Designing a nanobody against NblA

The target is the cyanobacterial phycobilisome degradation protein NblA: MHMVLIRDIAHNAITTGSLSLANEQKLRLMLKQKYEQEDLEAFMNLQQAVILGKVKQQSRQIAS

The starting nanobody, numbered sequentially along its chain: QVQLVESGGGLVQTGDSLRLSCAASGRTGSVYSMGWFRQAPGKERELVAAIVILLGDTYYADFAKGRFTISRDNAKNMLYLRMSSLKPEDTAVYYCAASKSVLQRLTPESADYWGQGTQVTVSS

This is the structural model for those sequences.
Amino acid sequence: MHMVLIRDIAHNAITTGSLSLANEQKLRLMLKQKYEQEDLEAFMNLQQAVILGKVKQQSRQIAS
Amino acid sequence: QVQLVESGGGLVQTGDSLRLSCAASGRTGSVYSMGWFRQAPGKERELVAAIVILLGDTYYADFAKGRFTISRDNAKNMLYLRMSSLKPEDTAVYYCAASKSVLQRLTPESADYWGQGTQVTVSS
């Protein structure tokens, strides 16, 4: 069984410039479970990319 | 290093609304959550509301539910607290706080950065 990791979601969002609603929910659930230090670092890198405007959150585009 | 500067406090009357602002600067990308605390004279500092920066999840103290709204403008690095239906018991110094910890809820003990506070006084 192949599992998607937090780092995989974070890397994809940074690469594409977009964090989907579905992937936000996956991150939310995965942070409640076991994760490695590399996953935490990737999550924080994603957050910084969002703050700098390099990644658009679809959840923010629904609320105006 | 993260600097937090609150503004928007003041003297208001019972029933008024007030919006507090917190400007964040420095290495803000390392911050997982932010929130507002308050401290009345002779009392412990207590959480008012918190927000997880990336995911947007919010948490409110019981006294704040239905009256206060926390929000964040990521582009401006601003955190807000809109307070409505203010009561004399809401009189306190309000502090902006931030935490780098993913594993702990935002508490006075887990917060890594604090602002200097802004006074809110609600008169009868």
């Amino acid at each position: 069984m192949h599992m998607v990791l937090i780092r995989d979601i974070a890397h994809n969002a940074i690469t594409t410039g977009s964090l989907s609603l579905a992937n936000e929910q996956k991150l939310r659930l995965m942070l409640k479970q076991k994760y490695e230090q590399e996953d935490l670092e990737a999550f924080m890198n994603l957050q910084q990319a969002v703050i700098l405007g390099k990644v658009k959150q679809q959840s923010r585009q629904i609320a105006s | 290093q993260v600097q937090l500067v609150e503004s928007g406090g003041g003297l208001v009357q019972t029933g008024d609304s007030l919006r507090l602002s917190c400007a964040a600067s420095g290495r803000t990308g390392s911050v997982y959550s932010m929130g507002w605390f308050r401290q009345a004279p002779g009392k412990e500092r207590e959480l008012v509301a918190a927000i997880v920066i990336l995911l947007g999840d919010t948490y409110y103290a019981d006294f704040a539910k239905g009256r206060f709204t926390i929000s964040r403008d990521n582009a401006k690095n601003m955190l807000y607290l809109r307070m409505s239906s203010l009561k004399p018991e809401d009189t306190a110094v309000y502090y902006c706080a931030a935490s780098k910890s993913v594993l702990q809820r935002l508490t006075p003990e887990s917060a890594d950065y604090w602002g200097q506070g802004t006074q809110v006084t609600v008169s009868s």

Every structure and outcome here is a computer prediction, and none has been confirmed by experiment.

Q: The binder's L55, in CDR2, rests against the target's R28 and F43 and makes a backbone hydrogen bond to R28. Does L55→Y alter the binder's hold?

A: Yes, the predicted hold is weaker, so the starting design stays. The candidate has no reliable pose to inspect, but tyrosine's polar hydroxyl may be unwelcome in a spot where leucine offers only hydrocarbon.

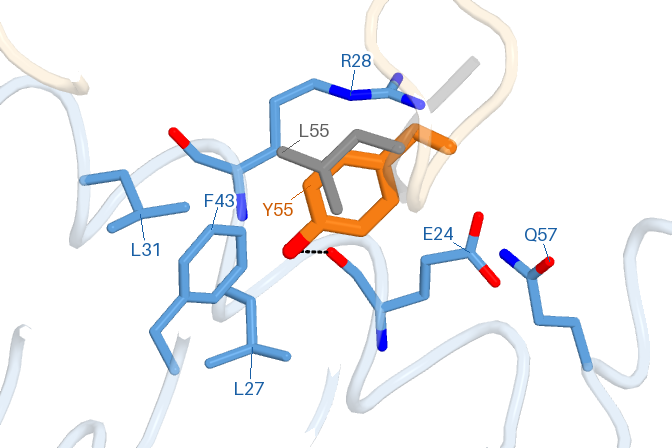
L55→Y near the target's L27, R28, L31 and F43, with the old side chain gray, the new one orange and target residues blue. The close-ups each come from a single predicted structure, whose polar contacts are dashed; only those that persist from model to model count as bonds in the text.

Q: What is the net effect of L55→D, which puts an acid in place of that same leucine beside the target's R28 and F43?

A: A net loss in predicted binding, again with an uncertain pose. Aspartate could in principle pair with arginine, but it is short and costly to bury, and this position probably needs a nonpolar surface.

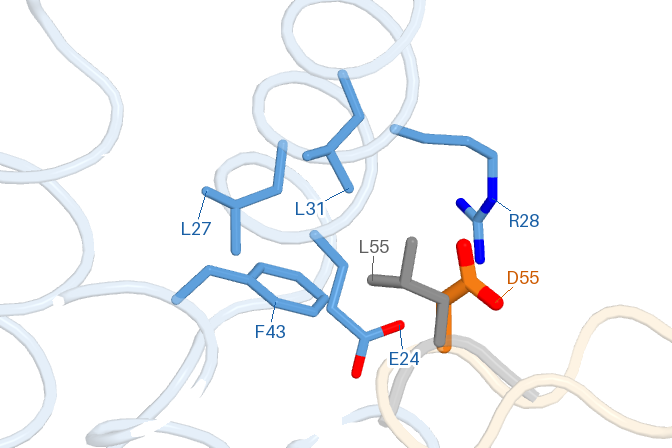
L55→D laid onto the earlier design's pose, with the target's E24, L27, R28, L31 and F43.

Q: In CDR3, the binder's L103 lies against the target's Y35. Is L103→K a better binder, a worse one or equivalent?

A: A far better one in the prediction, and it becomes the best design so far. Lysine still lies against Y35, and the binder's Y32 gains contact with the target's M44. Lysine's long stem may preserve the packing while its charged tip suits the watery surroundings of a target loop, though the contacts alone do not explain so large a gain.

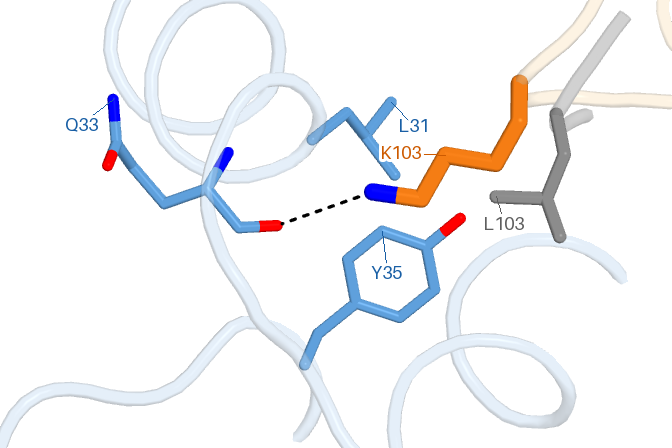
L103→K beside the target's L31, Q33 and Y35.

Q: How does K103→Y, replacing the lysine that now leans on the target's Y35, affect affinity?

A: Predicted affinity falls, and lysine stays. Tyrosine also touches Y35, so that contact cannot be what separates them. A flexible, charged side chain seems to suit this spot better than either leucine or a rigid ring.

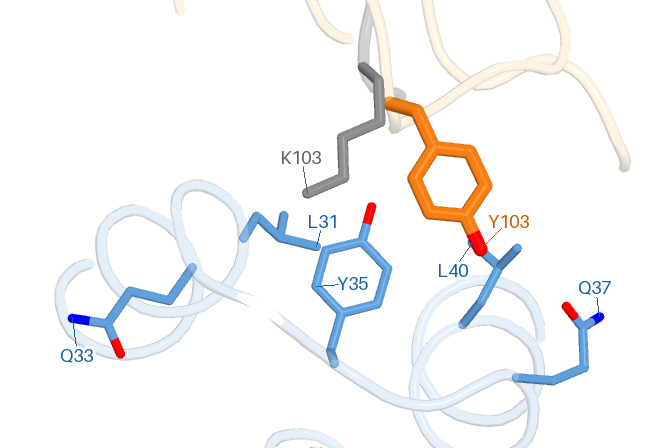
K103→Y with the target's L31, Q33, Y35, Q37 and L40.

Q: The binder's G29, in CDR1, only grazes the target's M44, Q47 and Q48. Does G29→R make the binder hold on any differently?

A: Yes, it is predicted to hold on better, and R29 joins K103 in the best design so far. The arginine hydrogen-bonds to the target's N45, while its backbone bonds to Q47. A long hydrogen-bond donor can plausibly reach polar groups on this helix that glycine, with no side chain, leaves unused.

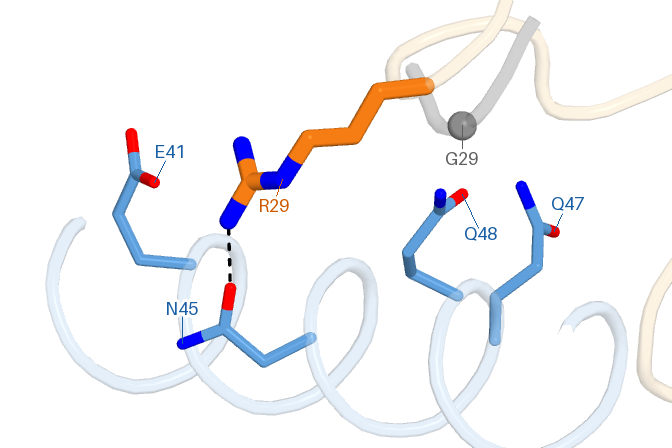
G29→R near the target's E41, N45, Q47 and Q48.

Q: Also in CDR1, the binder's Y32 sits against the target's F43 and M44. What is the net effect of Y32→W?

A: A large loss in modelled binding, with no dependable pose. Both residues are aromatic, but tryptophan's double ring may be too broad for the space tyrosine fills. Y32 stays.

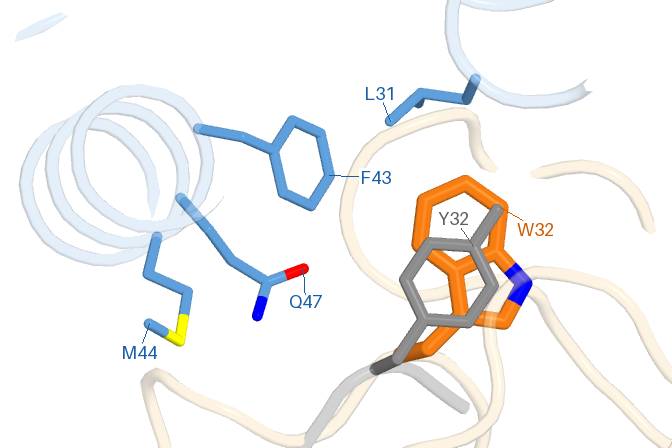
Y32→W with the target's L31, F43, M44 and Q47.

Q: The binder's L54, in CDR2, nestles among the target's F43, L46, Q47 and V50, and its backbone bonds to Q57. Is L54→F better, worse or equivalent?

A: Far worse, by prediction. Phenylalanine keeps those contacts and adds packing with the target's L19 and Q57, while the binder's V102 picks up the target's L40. However, the binder's R29 loses its bond to N45. The larger ring may shift how the whole binder sits, and touching more residues need not mean a better fit.

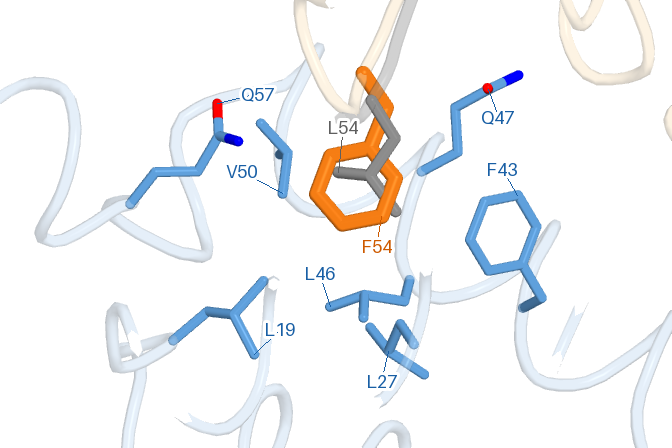
L54→F among the target's L19, F43, L46, Q47, V50 and Q57.

Q: Next door, the binder's I53 packs against the target's Q47 and makes a backbone hydrogen bond to R60. What does I53→P do to affinity?

A: Computed affinity drops sharply, and the candidate cannot be placed with confidence. Proline restricts the backbone and has no amide hydrogen, so it may distort the loop that also carries the binder's L54 and L55.

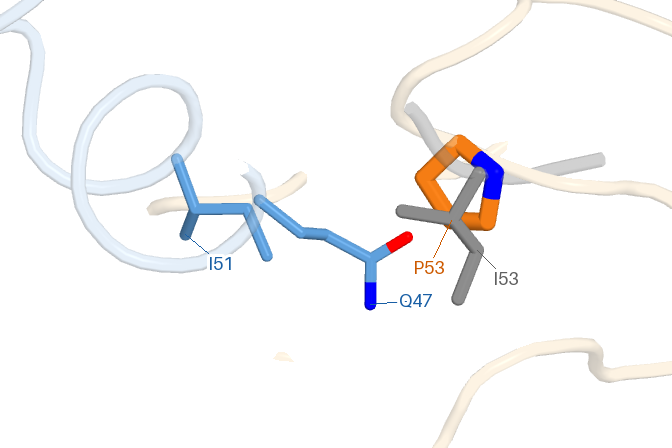
I53→P beside the target's Q47 and I51.

Q: With L54→V, a smaller side chain replaces the leucine touching the target's F43, L46, Q47 and V50. Does the hold change?

A: Yes, the predicted hold is much weaker. Valine retains Q47 and V50 and makes backbone bonds to the target's Q57 and R60, but it misses F43 and L46. Contact with the target's M44 also passes from the binder's Y32 to its R29. Valine is probably too short to fill this hydrophobic pocket.

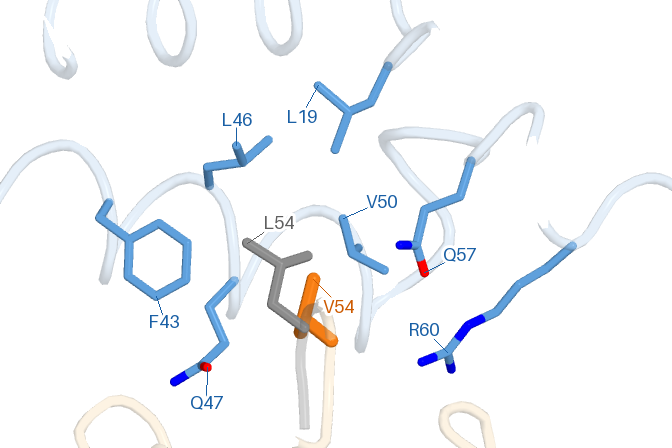
L54→V with the target's F43, L46, Q47, V50, Q57 and R60.

Q: What is the net effect of I53→G, which removes the side chain resting on the target's Q47?

A: A large predicted loss, without a trustworthy pose. Glycine gives up the packing and frees the backbone, so isoleucine may matter both as a contact and as a brace for CDR2.

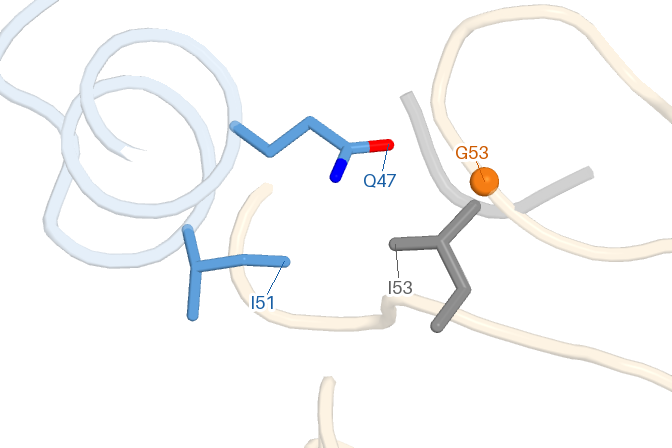
I53→G next to the target's Q47 and I51.

Q: I53→W instead enlarges the residue that touches the target's Q47 and bonds to R60. Better binder, worse or equivalent?

A: Much worse in the model. Tryptophan still meets Q47, but the backbone bond to R60 is gone. The binder's R29 gains the target's M44 and Q48, while its Y32 loses M44 and its framework N74 loses the target's I51. The binder's R72 also ends up near the target's R60, positive against positive. The bulky ring appears to push the binder into a poorer position, and I53 stays.

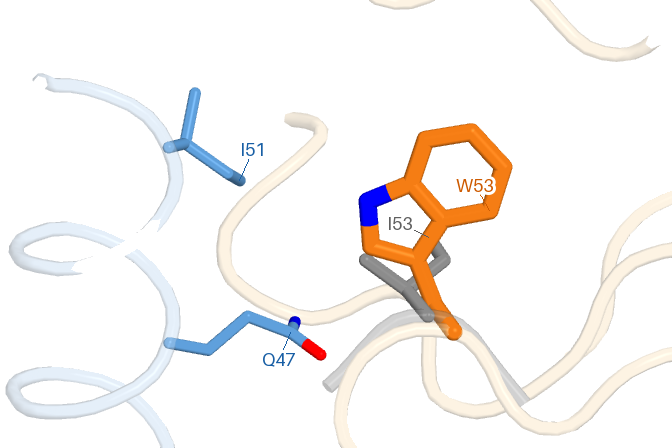
I53→W against the target's Q47 and I51.

Q: The binder's R29 hydrogen-bonds to the target's N45 and, through its backbone, to Q47. How does R29→Y affect affinity?

A: Affinity is predicted to decrease, so arginine stays. Tyrosine keeps the backbone bond and leans on the target's Q48, but makes no bond to N45. This suggests that arginine's advantage over glycine comes from its reach and polar tip more than from bulk.

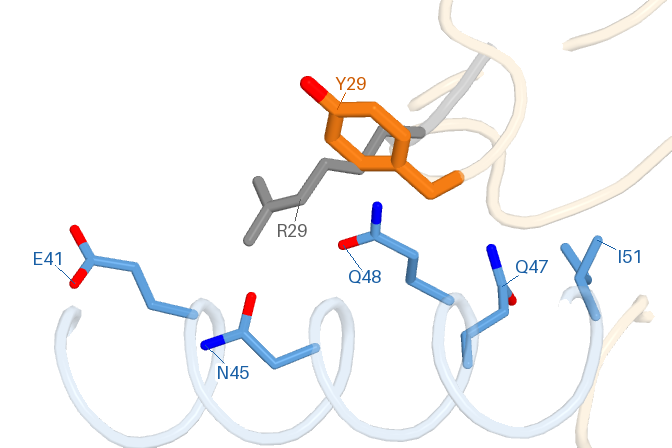
R29→Y near the target's E41, N45, Q47, Q48 and I51.

Q: L54→N puts an amide of roughly leucine's size among the target's F43, L46, Q47 and V50. Does the binder hold on differently?

A: Yes, it is expected to lose much of its hold, and no convincing pose emerges. Asparagine would have to shed water to enter a mostly greasy pocket, probably without finding enough hydrogen bonds in return.

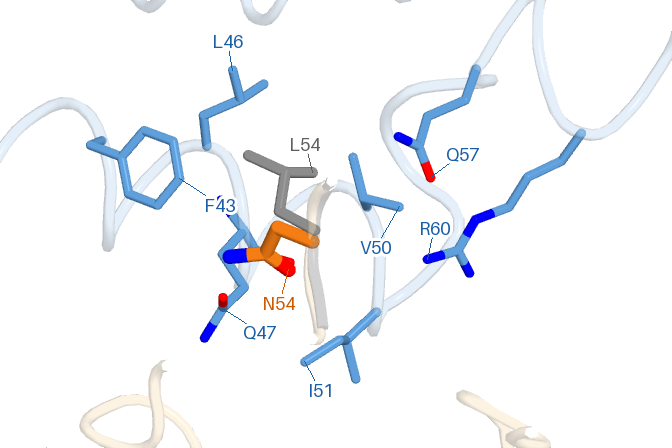
L54→N laid onto the earlier design's pose, with the target's F43, L46, Q47 and V50.

Q: In the best design so far, the binder's L55 packs against the target's R28 and bonds to it through the backbone. What is the net effect of L55→F?

A: A net gain in predicted binding, and F55 is carried forward with R29 and K103. The ring keeps the backbone bond and spreads across the target's E24, L27, R28, L31 and F43. The binder's R29, I53 and V102 gain the target's Q48, I51 and L40 respectively, although its L54 loses L46.

Phenylalanine seems to fill a broad patch that leucine only partly covers. Tyrosine's poorer showing may therefore come down to its hydroxyl, though it was tried before the other two changes were in place.

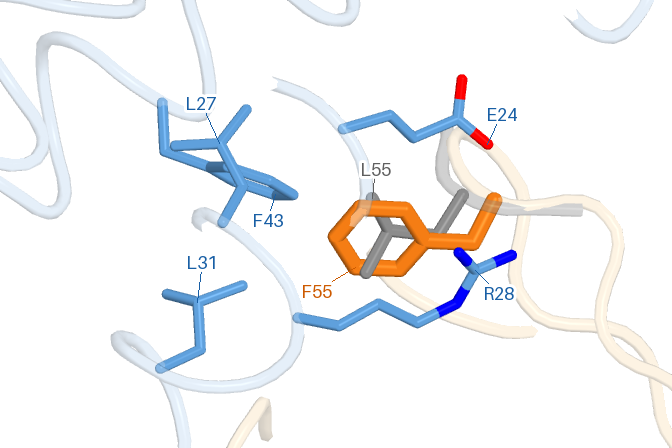
L55→F with the target's E24, L27, R28, L31 and F43.

Q: The binder's L54 now touches the target's F43, Q47 and V50, with backbone bonds to Q57 and R60. Is L54→I better, worse or equivalent?

A: Worse, according to the prediction, so leucine stays. Isoleucine keeps all those contacts and adds the target's L46, and the binder's R29 gains M44 and a salt bridge to the target's E41. But the binder's Y32, F55 and V102 lose the target's M44, F43 and L40 respectively. Branching closer to the backbone may nudge the binder enough to loosen its hydrophobic packing elsewhere.

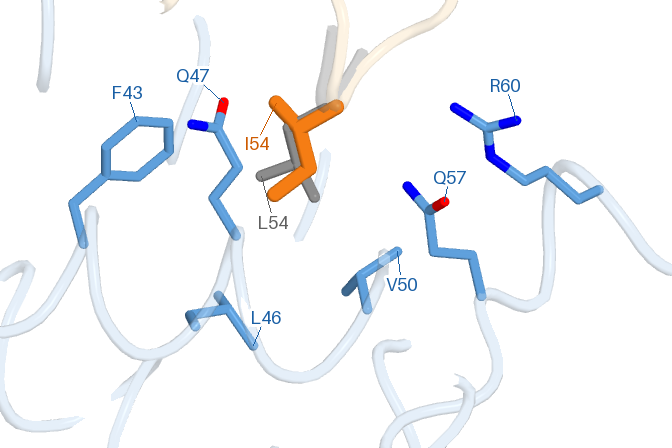
L54→I among the target's F43, L46, Q47, V50, Q57 and R60.

Q: The binder's D57, in CDR2, forms a salt bridge with the target's R28. What does D57→Q do to affinity?

A: Modelled affinity decreases, and aspartate stays. Glutamine still hydrogen-bonds to R28, but the binder's F55 loses its backbone bond to that arginine and its Y32 loses the target's M44. The charge pair probably holds R28 in place better than a neutral amide can.

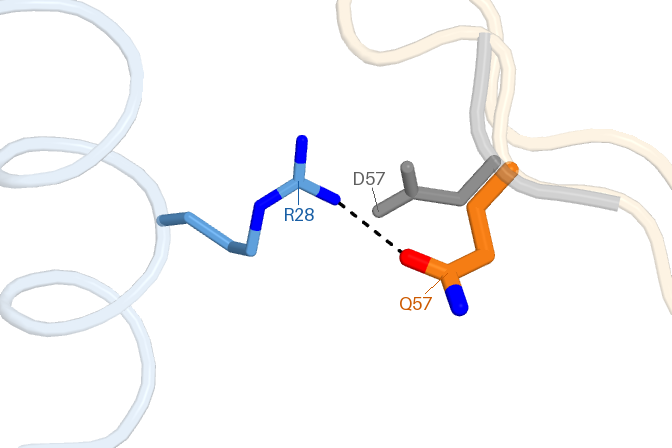
D57→Q beside the target's R28.

The best design overall carries G29→R/L55→F/L103→K. It is predicted to bind far better than the starting nanobody, with a confidently modelled interface.

Its sequence is: QVQLVESGGGLVQTGDSLRLSCAASGRTRSVYSMGWFRQAPGKERELVAAIVILFGDTYYADFAKGRFTISRDNAKNMLYLRMSSLKPEDTAVYYCAASKSVKQRLTPESADYWGQGTQVTVSS

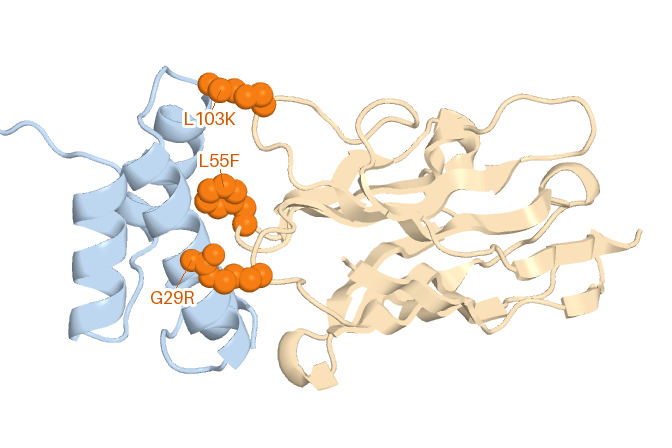
The final complex, with the target pale blue, the binder pale orange and the side chains that differ from the start as orange spheres.

For this target, the predictions favor a closely fitted hydrophobic center, built mainly on CDR2. The binder's Y32, L54 and F55 all meet the target's F43, and I53 rests on the target's Q47 and I51. Position 54 prefers leucine over every larger, smaller, differently branched or polar residue tried, while position 55 does best with phenylalanine's nonpolar ring. Backbone hydrogen bonds from the binder's R29 and V31 to the target's Q47, and from CDR2 to the target's R28, Q57 and R60, surround this packing.

At the edges, the predictions favor charged side chains. The binder's D57 pairs with the target's R28, and its R29 reaches N45. Its K103 lies along the target's Y35 and, in the final model, hydrogen-bonds to the backbone of Q33, while the neighboring V102 covers the target's Y35 and L40.

They argue against tryptophan at binder positions 32 and 53, proline or glycine at 53, tyrosine or aspartate at 55, tyrosine at 29 or 103, and a neutral amide at 57. An added contact is worth little here if it unsettles the fit elsewhere.